The target was a universal stress protein from Haloarchaeobius.

Target sequence: MYRILAAVGTDIERARTQVEYIRNLPDASTNVAVTIVHSYVEEDDANTPVDESLPPEESDAVIEVRSQLEAHDIEVDKQEIYSPVDRGILDAAEDVGAEQIVIAGRKRTPVGKALFGSTTQSVLLRSDIPVVVTGVPE

Starting minibinder sequence: GRERLEKMRQIFEEAYEEAKERAEEFDEEDLDPEEAEDIFFDMMEEFAETASPGDWPFVFTPEELRLFREFMEELEEVVKEKKKKSQ

This is the structural model for those sequences.
Amino acid sequence: MYRILAAVGTDIERARTQVEYIRNLPDASTNVAVTIVHSYVEEDDANTPVDESLPPEESDAVIEVRSQLEAHDIEVDKQEIYSPVDRGILDAAEDVGAEQIVIAGRKRTPVGKALFGSTTQSVLLRSDIPVVVTGVPE
Amino acid sequence: GRERLEKMRQIFEEAYEEAKERAEEFDEEDLDPEEAEDIFFDMMEEFAETASPGDWPFVFTPEELRLFREFMEELEEVVKEKKKKSQ
């Protein structure tokens, strides 16, 4: 079983890019298991407003990812992480024996700011396993 | 794919050479480890901005991540050597 750690924030469009990548892996329904962590990667993104009305464990994005992956018969579980988010992602990957980390890239803005938020950059600098950054081309 | 991996390797090399040139030409205030990282990721993003739909997602292999860290460690050494000489 190939285990993926998916760092899912609050942006549903970004979360959908992670689902699209994972569900299209070879024989994903039989060979892939996913651990979701609530990374709040978007909270490190200056372009994403914080919505205090939504509890973290009830993110529409996490619900969407779980629902779509399970609809494709992909085994999904969830694990809590703690601040700082980059260390939390790396620790969770080690704890569950993940073989790959999947993070959604930042949305392009009119000012053309970075594809990689500070959390993603930190993970890239420290990970000993493959890191996949998903997104949509402009 | 293989073409994407080659692009990423070249990005690492170009970013390293750019940061090294800045360290050799400017004082330490323009280049500490955090600023070197910013330059490196800026270069990676410039190349990613030309990405086509076939280039997504960006996959970083363990070998590329180790190479990336080696470049960053060498850059930190350049900054440290510059500070020794300026003192």
């Amino acid at each position: 079983m190939y285990r993926i750690l998916a760092a899912v924030g609050t942006d549903i469009e970004r979360a959908r890019t992670q689902v699209e990548y994972i569900r299209n892996l070879p024989d994903a329904s039989t060979n892939v298991a996913v651990t979701i962590v609530h990374s709040y990667v978007e909270e490190d993104d200056a372009n994403t407003p914080v919505d205090e009305s939504l509890p973290p464990e009830e993110s529409d994005a996490v619900i969407e990812v779980r629902s779509q992956l399970e609809a494709h018969d992909i085994e999904v579980d969830k694990q809590e992480i703690y601040s700082p988010v980059d260390r939390g992602i790396l620790d969770a990957a080690e704890d569950v024996g993940a073989e790959q980390i999947v993070i959604a890239g930042r949305k392009r803005t009119p000012v053309g700011k970075a594809l990689f938020g500070s959390t993603t950059q930190s993970v890239l600098l420290r990970s000993d396993i493959p890191v996949v950054v998903t997104g949509v081309p402009e | 794919g293989r073409e994407r991996l080659e692009k990423m390797r070249q990005i690492f090399e170009e970013a390293y050479e750019e940061a090294k040139e800045r360290a050799e030409e400017f004082d330490e205030e323009d280049l500490d480890p955090e600023e070197a990282e910013d330059i490196f990721f800026d270069m990676m993003e410039e190349f990613a901005e030309t990405a086509s739909p076939g280039d997504w997602p960006f996959v970083f292999t363990p070998e590329e991540l180790r190479l990336f860290r080696e470049f960053m460690e060498e850059l930190e050494e350049v900054v440290k050597e510059k500070k020794k000489k300026s003192q």

All structures and effects on binding below were computational predictions, and none was measured.

## Trial 1: position 60

The first mutation was phenylalanine 60 to leucine, in the binder's strand. Phe60 had packed against the target's Phe116, Leu124 and Val133, with a backbone hydrogen bond to Val131.

The mutation was predicted to be a setback, and the starting design stayed. The binder could no longer be placed on the target with confidence, so no new contacts could be read. Leucine was perhaps too small to replace the ring in this hydrophobic patch.

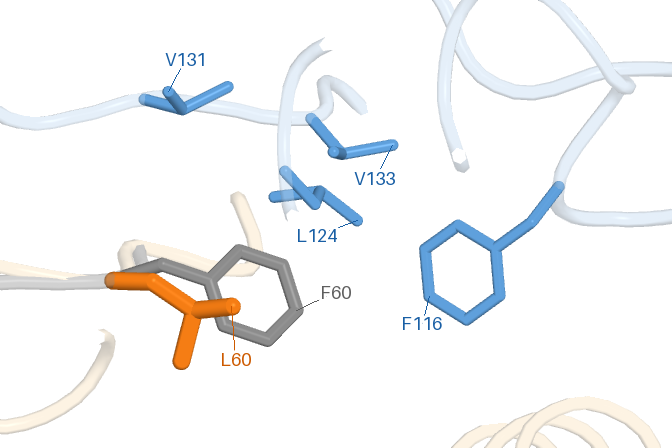
Phenylalanine 60 to leucine, with the old side chain in gray, the new one in orange, and target residues Phe116, Leu124, Val131 and Val133 in blue. These views use one predicted model apiece and draw its polar contacts as dashes; the description keeps to bonds found in a majority of the models.

## Trial 2: position 56

Tryptophan 56 to glycine removed a large loop side chain that had rested on the target's Leu115, Thr134, Gly135 and Val136.

With this mutation, the complex was expected to be about as stable as before, so it was not kept. Gly56 made no lasting contact, and the binder's Pro57 lost some packing. However, its Asp55 gained a backbone hydrogen bond to target Gly135 and its second helix packed on Leu124 and Leu125, which may have compensated.

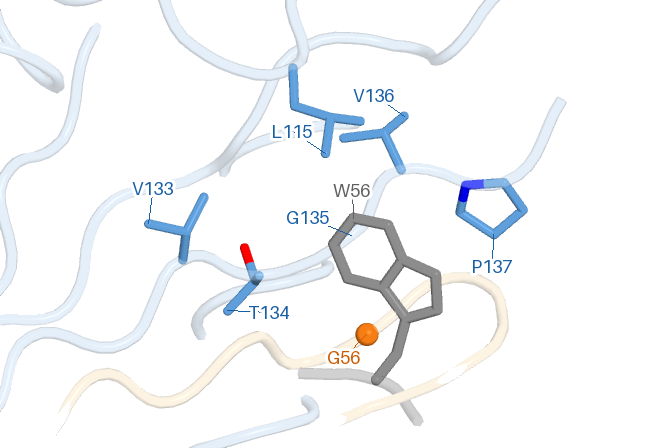
Tryptophan 56 to glycine, with target Leu115 and Val133 through Pro137.

## Trial 3: position 37

Glutamate 37 to arginine reversed a charge in the binder's second helix, where Glu37 had only grazed the target's Leu125.

Compared with the starting design, this produced equivalent predicted binding and was not kept. Arg37 found no steady partner, probably leaving its charge with little to contribute.

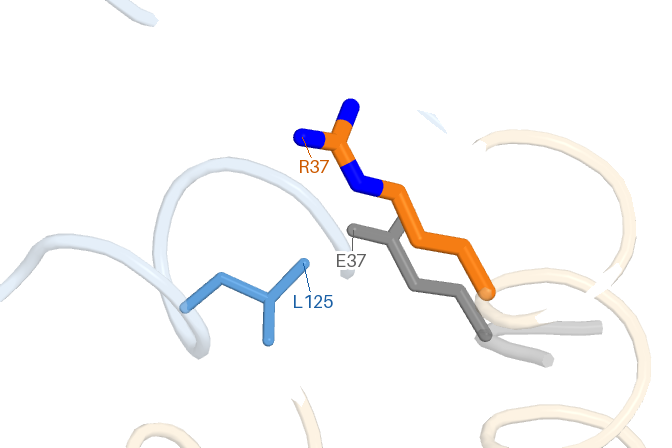
Glutamate 37 to arginine, beside target Leu125.

## Trial 4: positions 45, 48, 52 and 62

This trial combined glutamate 45 to leucine, alanine 48 to methionine, serine 52 to valine and proline 62 to tryptophan. Glu45 had packed on the target's Ala114, Leu115 and Phe116, hydrogen bonding to the backbone of the last two. Ala48 had brushed Leu115, Ser52 had no regular contact, and Pro62 had sat against Ile129 and Pro130.

The set was a predicted step backward and was dropped. Leu45 still touched target Leu115 and Phe116, but its side chain could not hydrogen bond. Trp62 lay on target Asp128 instead of the proline's partners, while Met48 and Val52 engaged nothing consistently. The changes at 45 and 62 were plausible causes, though neither was isolated.

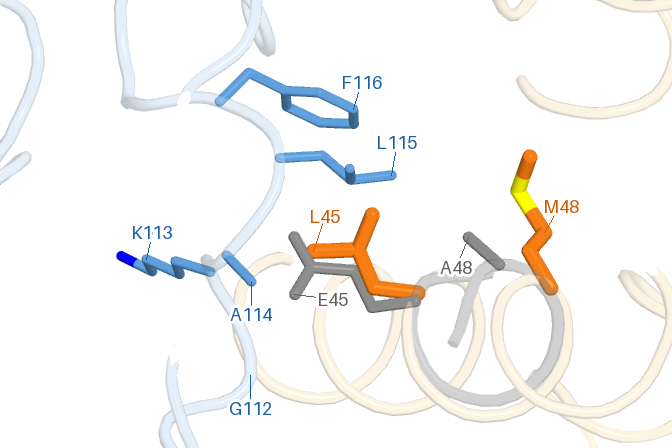
Glutamate 45 to leucine and alanine 48 to methionine, with target Gly112 through Phe116.

## Trial 5: positions 37, 56, 58 and 68

Glutamate 37 to arginine and tryptophan 56 to glycine returned, alongside phenylalanine 58 to methionine and phenylalanine 68 to leucine. Glu37 had skimmed the target's Leu125, and Trp56 had covered Leu115 and Thr134 through Val136. Phe58, in the strand, had made a backbone hydrogen bond to Val133, and Phe68, in the third helix, had packed on Leu125.

With these mutations, the modelled complex was far more stable. It became the best design so far, and all four were carried forward.

Met58 kept the backbone bond and added packing on target Phe116, perhaps because a flexible side chain could reach where the ring had not. Arg37 and the binder's Asp38 now hydrogen bonded to target Gln121, and both Arg37 and Leu68 packed on Leu125. Gly56 hardly touched the target, and Phe60 lost target Val133. Since the mutations at 37 and 56 had each been neutral alone, the gain likely came from 58, 68 or the combination.

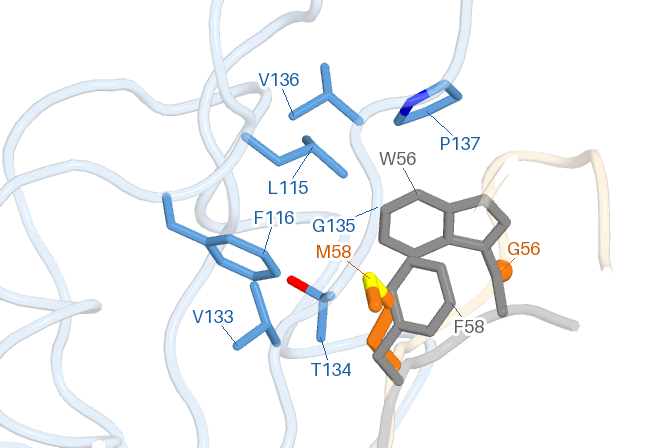
Phenylalanine 58 to methionine and tryptophan 56 to glycine, with target Leu115, Phe116 and Val133 through Pro137.

## Trial 6: positions 41, 49, 55 and 68

The mutations were phenylalanine 41 to tyrosine, glutamate 49 to alanine, aspartate 55 to serine and leucine 68 to methionine. Phe41, in the second helix, had packed on the target's Phe116, Gln121, Leu124 and Leu125. Glu49 had formed a salt bridge with Arg108, Asp55 had no persistent contact, and Leu68 had rested on Leu125.

Against the best design so far, they produced much looser predicted binding and were discarded. Tyr41 hydrogen bonded to target Gly117, Ser118 and Gln121 but left both leucines, and the binder's Arg37 and Asp38 lost their bonds to Gln121. The salt bridge vanished, and Ser55 and Met68 made only glancing contacts. The hydroxyl may have drawn the ring off its hydrophobic seat, but any of the mutations could have contributed.

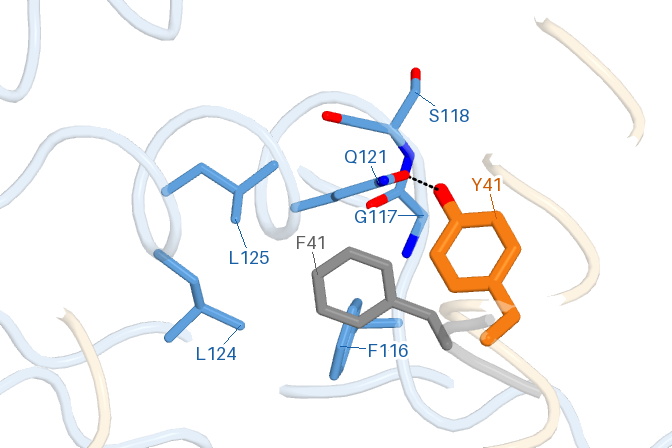
Phenylalanine 41 to tyrosine, with target Phe116, Gly117, Ser118, Gln121, Leu124 and Leu125.

## Trial 7: position 23

Alanine 23 to isoleucine enlarged a residue in the binder's first helix that had no steady contact with the target.

It was a predicted improvement and was carried forward in the new best design so far. Ile23 also stayed clear of the target, so the contacts did not explain the gain. Better packing within the binder was one possibility.

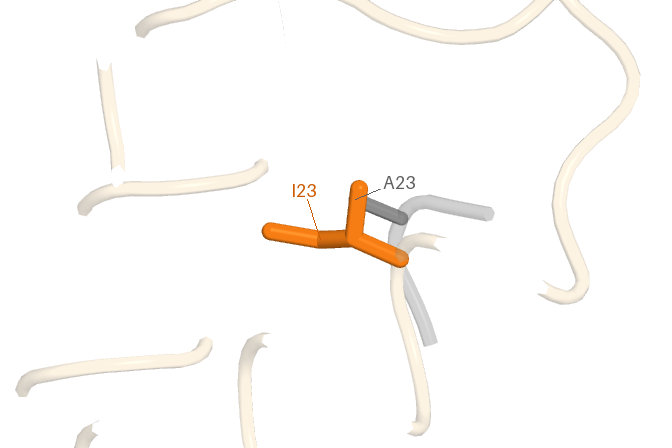
Alanine 23 to isoleucine, with no target residue near enough to draw.

## Trial 8: position 57

Proline 57 to tyrosine changed the loop just before the binder's strand, where Pro57 had packed on the target's Tyr21.

The resulting complex was computed to be about as stable, and the proline stayed. Tyr57 kept target Tyr21 and added Val132 and Thr134, while the binder's Gly56 gained backbone hydrogen bonds to Gly135 and Val136. Losing proline's rigidity may have offset these extra contacts.

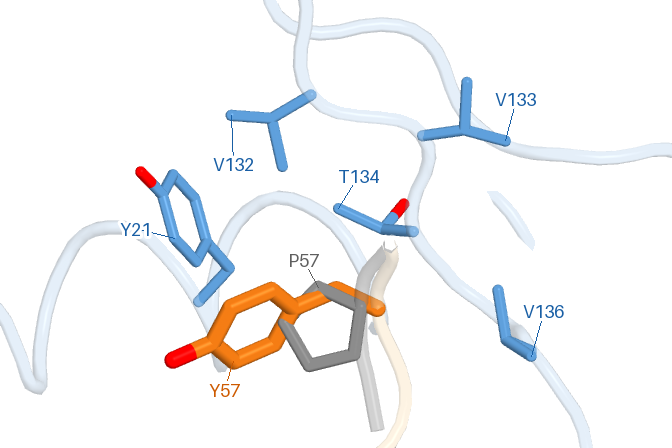
Proline 57 to tyrosine, with target Tyr21, Val132, Val133, Thr134 and Val136.

## Trial 9: position 42

Aspartate 42 to serine removed a charge from the second helix, where Asp42 had lightly touched the target's Ala114.

Predicted binding matched the best design so far, which was retained. Ser42 only brushed target Gly112 and Ala114, suggesting a peripheral position.

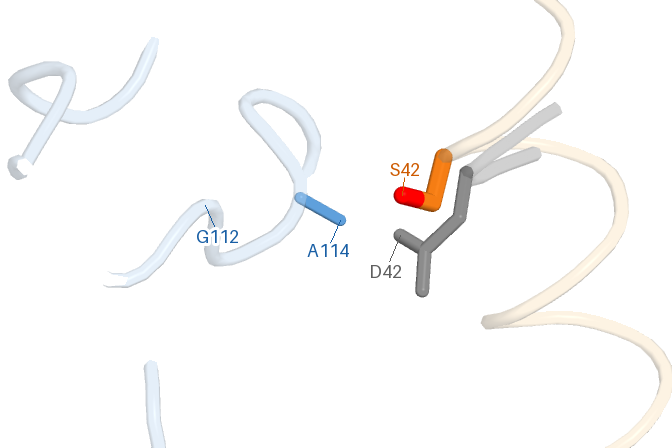
Aspartate 42 to serine, near target Gly112 and Ala114.

## Trial 10: position 41

Phenylalanine 41 to leucine replaced the ring that had spanned the target's Phe116, Gln121, Leu124 and Leu125.

This was predicted to be a large setback and was not kept. Leu41 held target Phe116 and Gln121 but lost both leucines. Elsewhere, the binder's Arg37 lost its hydrogen bond to Gln121, Glu45 came off Phe116, and Leu68 came off Leu125. The ring's reach apparently helped seat the surrounding interface too.

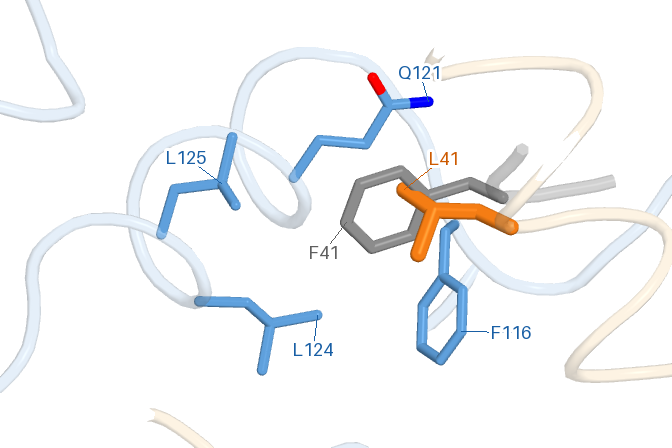
Phenylalanine 41 to leucine, with target Phe116, Gln121, Leu124 and Leu125.

## Trial 11: position 52

Serine 52 to alanine removed a hydroxyl from a binder loop residue with no regular target contact.

The complex was expected to be as stable as before, and the serine stayed. Ala52 likewise made no lasting contact, so the hydroxyl probably mattered little.

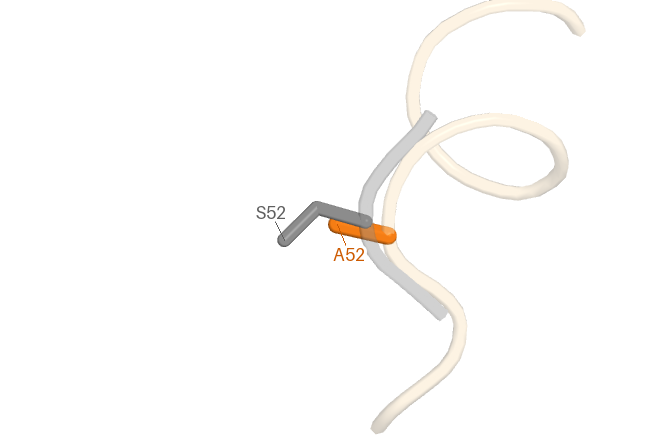
Serine 52 to alanine, with no target residue within drawing range.

## Trial 12: position 59

Valine 59 to serine put a small polar residue in the strand, where Val59 had packed on the target's Val132.

Modelled binding was equivalent to the best design so far, and the mutation was set aside. Ser59 merely grazed target Val131 and Val132, and the binder's Glu45 slipped off Phe116. The strand probably relied more on its backbone pairing than on this side chain.

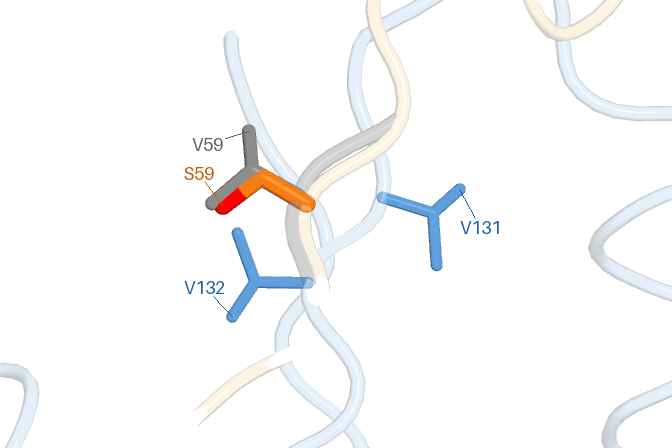
Valine 59 to serine, with target Val131 and Val132.

## Trial 13: positions 37, 41, 59 and 60

This trial joined arginine 37 to tryptophan, phenylalanine 41 to tryptophan, valine 59 to leucine and phenylalanine 60 to isoleucine. Arg37 had hydrogen bonded to the target's Gln121 and packed on Leu125, and Phe41 had covered Phe116, Gln121, Leu124 and Leu125. Val59 had touched Val132, while Phe60 had packed on Phe116 and Leu124 and paired with Val131.

The combination was a major predicted setback and was dropped. Trp41 and Leu59 kept their predecessors' partners, but Trp37 had no steady contact and the binder's Asp38 lost its bond to target Gln121. Ile60, Met44 and Glu45 all lacked packing on target Phe116. Losing hold of Phe116 and Gln121 was a likely cause, though no single mutation could be blamed.

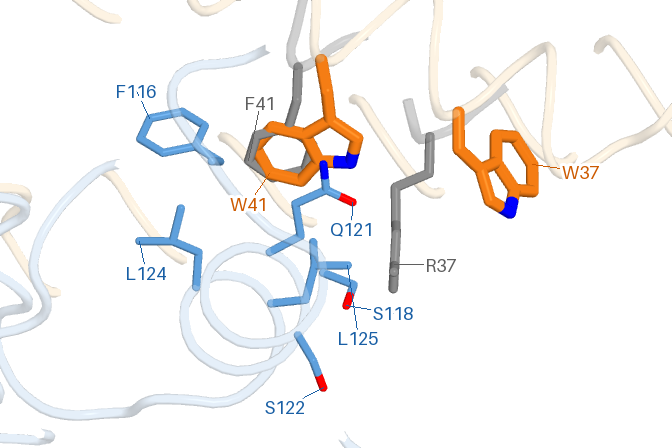
Phenylalanine 41 to tryptophan and arginine 37 to tryptophan, with target Phe116, Ser118, Gln121, Ser122, Leu124 and Leu125.

## Trial 14: position 44

Methionine 44 to tyrosine introduced a ring into the second helix, where Met44 had packed on the target's Phe116.

The complex was predicted to be about equally stable, so the methionine remained. Tyr44 packed on the same residue, suggesting that either side chain could cover it.

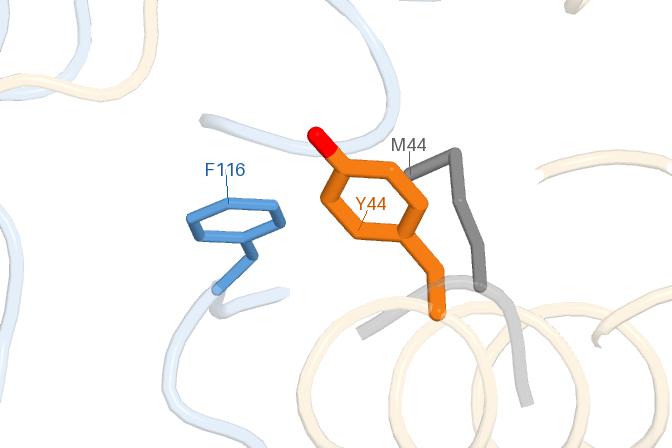
Methionine 44 to tyrosine, against target Phe116.

## Trial 15: position 60

Phenylalanine 60 to isoleucine was now tried alone. Phe60 had packed on the target's Phe116 and Leu124, with its backbone bonded to Val131.

Compared with the best design so far, it produced looser predicted binding and was not kept. Ile60 retained target Leu124 and the backbone bond but missed Phe116. The binder's Arg69 also lost its hydrogen bond to Leu125, although Pro62 picked up Asp128. As with leucine earlier, a smaller aliphatic side chain seemed unable to do the ring's job.

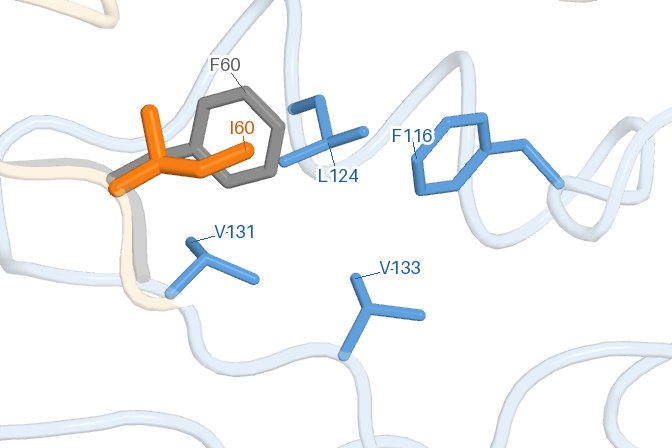
Phenylalanine 60 to isoleucine, with target Phe116, Leu124, Val131 and Val133.

## Trial 16: position 59

Valine 59 to isoleucine slightly lengthened the strand residue lying on the target's Val132.

It was predicted to be a wash, and the valine stayed. Ile59 made the same contact. Together with the serine result, this suggested a tolerant position.

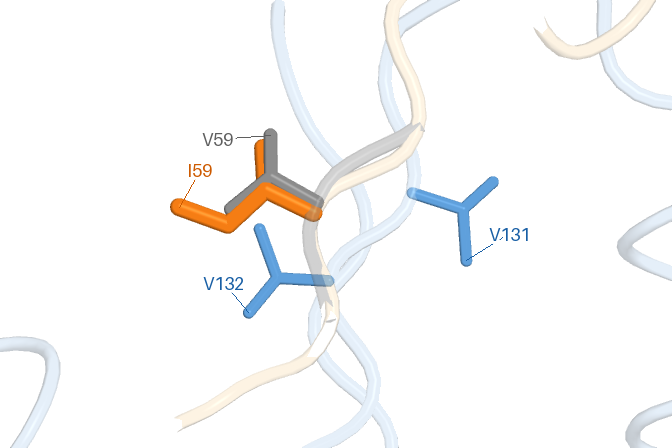
Valine 59 to isoleucine, with target Val131 and Val132.

## Trial 17: position 56

Glycine 56 to isoleucine restored bulk to the loop, where Gly56 had scarcely touched the target's Gly135.

The computed stability of the complex was essentially unchanged, so the glycine was kept. Ile56 packed on target Thr134 and Gly135, while the binder's Glu45 lost Phe116. As the tryptophan had suggested, packing here seemed to bring little net benefit.

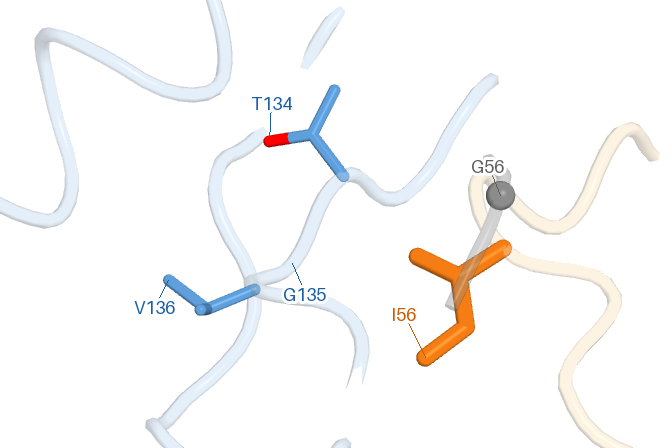
Glycine 56 to isoleucine, with target Thr134, Gly135 and Val136.

## Trial 18: position 72

Methionine 72 to valine shortened a third-helix side chain that had packed on the target's Leu125.

This gave predicted binding on a par with the best design so far and was not adopted. Val72 still reached target Leu125, though the binder's Leu68 lost that contact and Arg37 stopped packing on Gln121. With other binder residues around Leu125, length at 72 was probably dispensable.

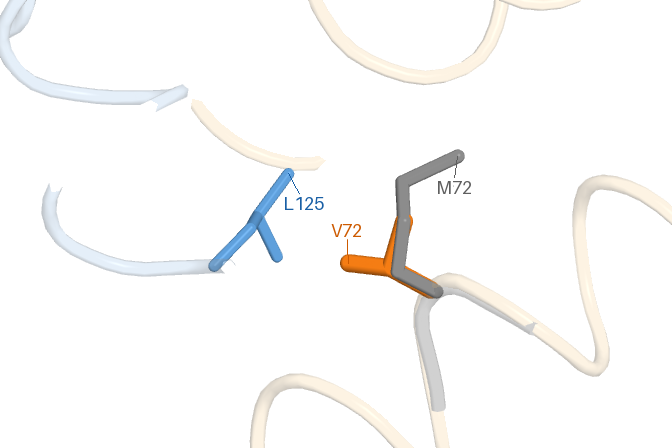
Methionine 72 to valine, beside target Leu125.

## Trial 19: positions 27, 43, 69 and 72

The mutations were aspartate 27 to serine, methionine 43 to leucine, arginine 69 to lysine and methionine 72 to asparagine. Asp27 and Met43 had no consistent target contact. Arg69 had hydrogen bonded to the backbone of the target's Leu125 and Ser127 and formed a salt bridge with Asp128. Both it and Met72 had packed on Leu125.

The set was a predicted wash and was not kept. Ser27 and Leu43 stayed off the target. Lys69 lost the polar contacts and only brushed target Leu125, which Asn72 still packed on and Leu68 left. The arginine's bonds may have been worth little in an exposed spot, or another mutation may have masked their loss.

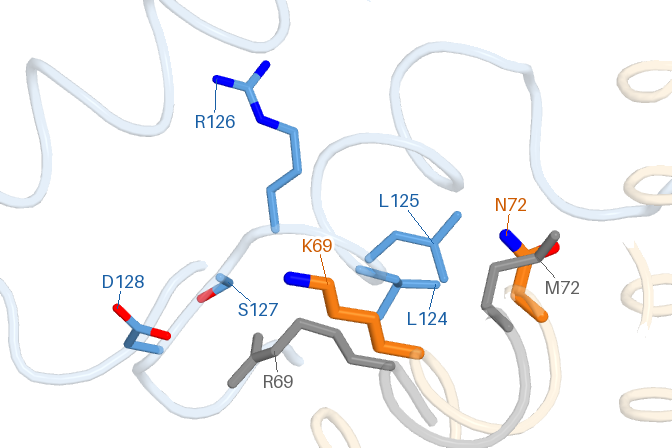
Arginine 69 to lysine and methionine 72 to asparagine, with target Leu124 through Asp128.

## The final design and what the target wanted

The best design overall came from trial 7. It carried Ile23, Arg37, Gly56, Met58 and Leu68, had a confidently modelled interface, and was predicted to bind far better than the start.

Final sequence: GRERLEKMRQIFEEAYEEAKERIEEFDEEDLDPEEARDIFFDMMEEFAETASPGDGPMVFTPEELRLLREFMEELEEVVKEKKKKSQ

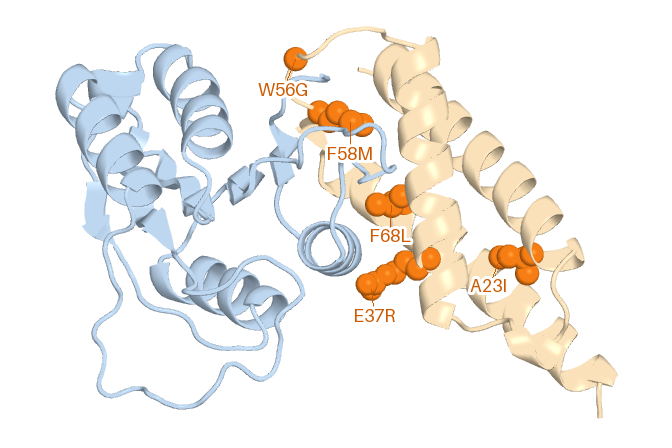
The final complex, with the target in pale blue, the binder in pale orange, and side chains that differ from the start as orange spheres.

Above all, the predictions favored covering the target's Phe116, Leu124 and Leu125 with phenylalanines at binder positions 41 and 60. Smaller aliphatic replacements hurt at both. Tyrosine and tryptophan at 41 appeared only in poorly performing combinations, so they were suspect without being individually ruled out. Methionine or tyrosine at 44 and methionine at 58 added cover on Phe116, while Leu65, Leu68 and Met72 lined the two target leucines.

The favored design also paired the backbone of binder residues 58 and 60 with target Val133 and Val131, and set Pro62 against Ile129 and Pro130. Around this core, the binder's Arg37 and Asp38 hydrogen bonded to target Gln121, and Glu45 engaged Arg108 and the Leu115 backbone. The bonds to Gln121 looked worth preserving, since every large predicted setback lost at least one. Isoleucine was preferred over alanine at 23, for reasons the interface did not show.

Binder positions 42, 52, 56, 57, 59 and 72 tolerated the single substitutions tried, and extra contacts there brought no predicted gain. The main thing to avoid was giving up packing on the central hydrophobic patch, even in exchange for new contacts at its edge.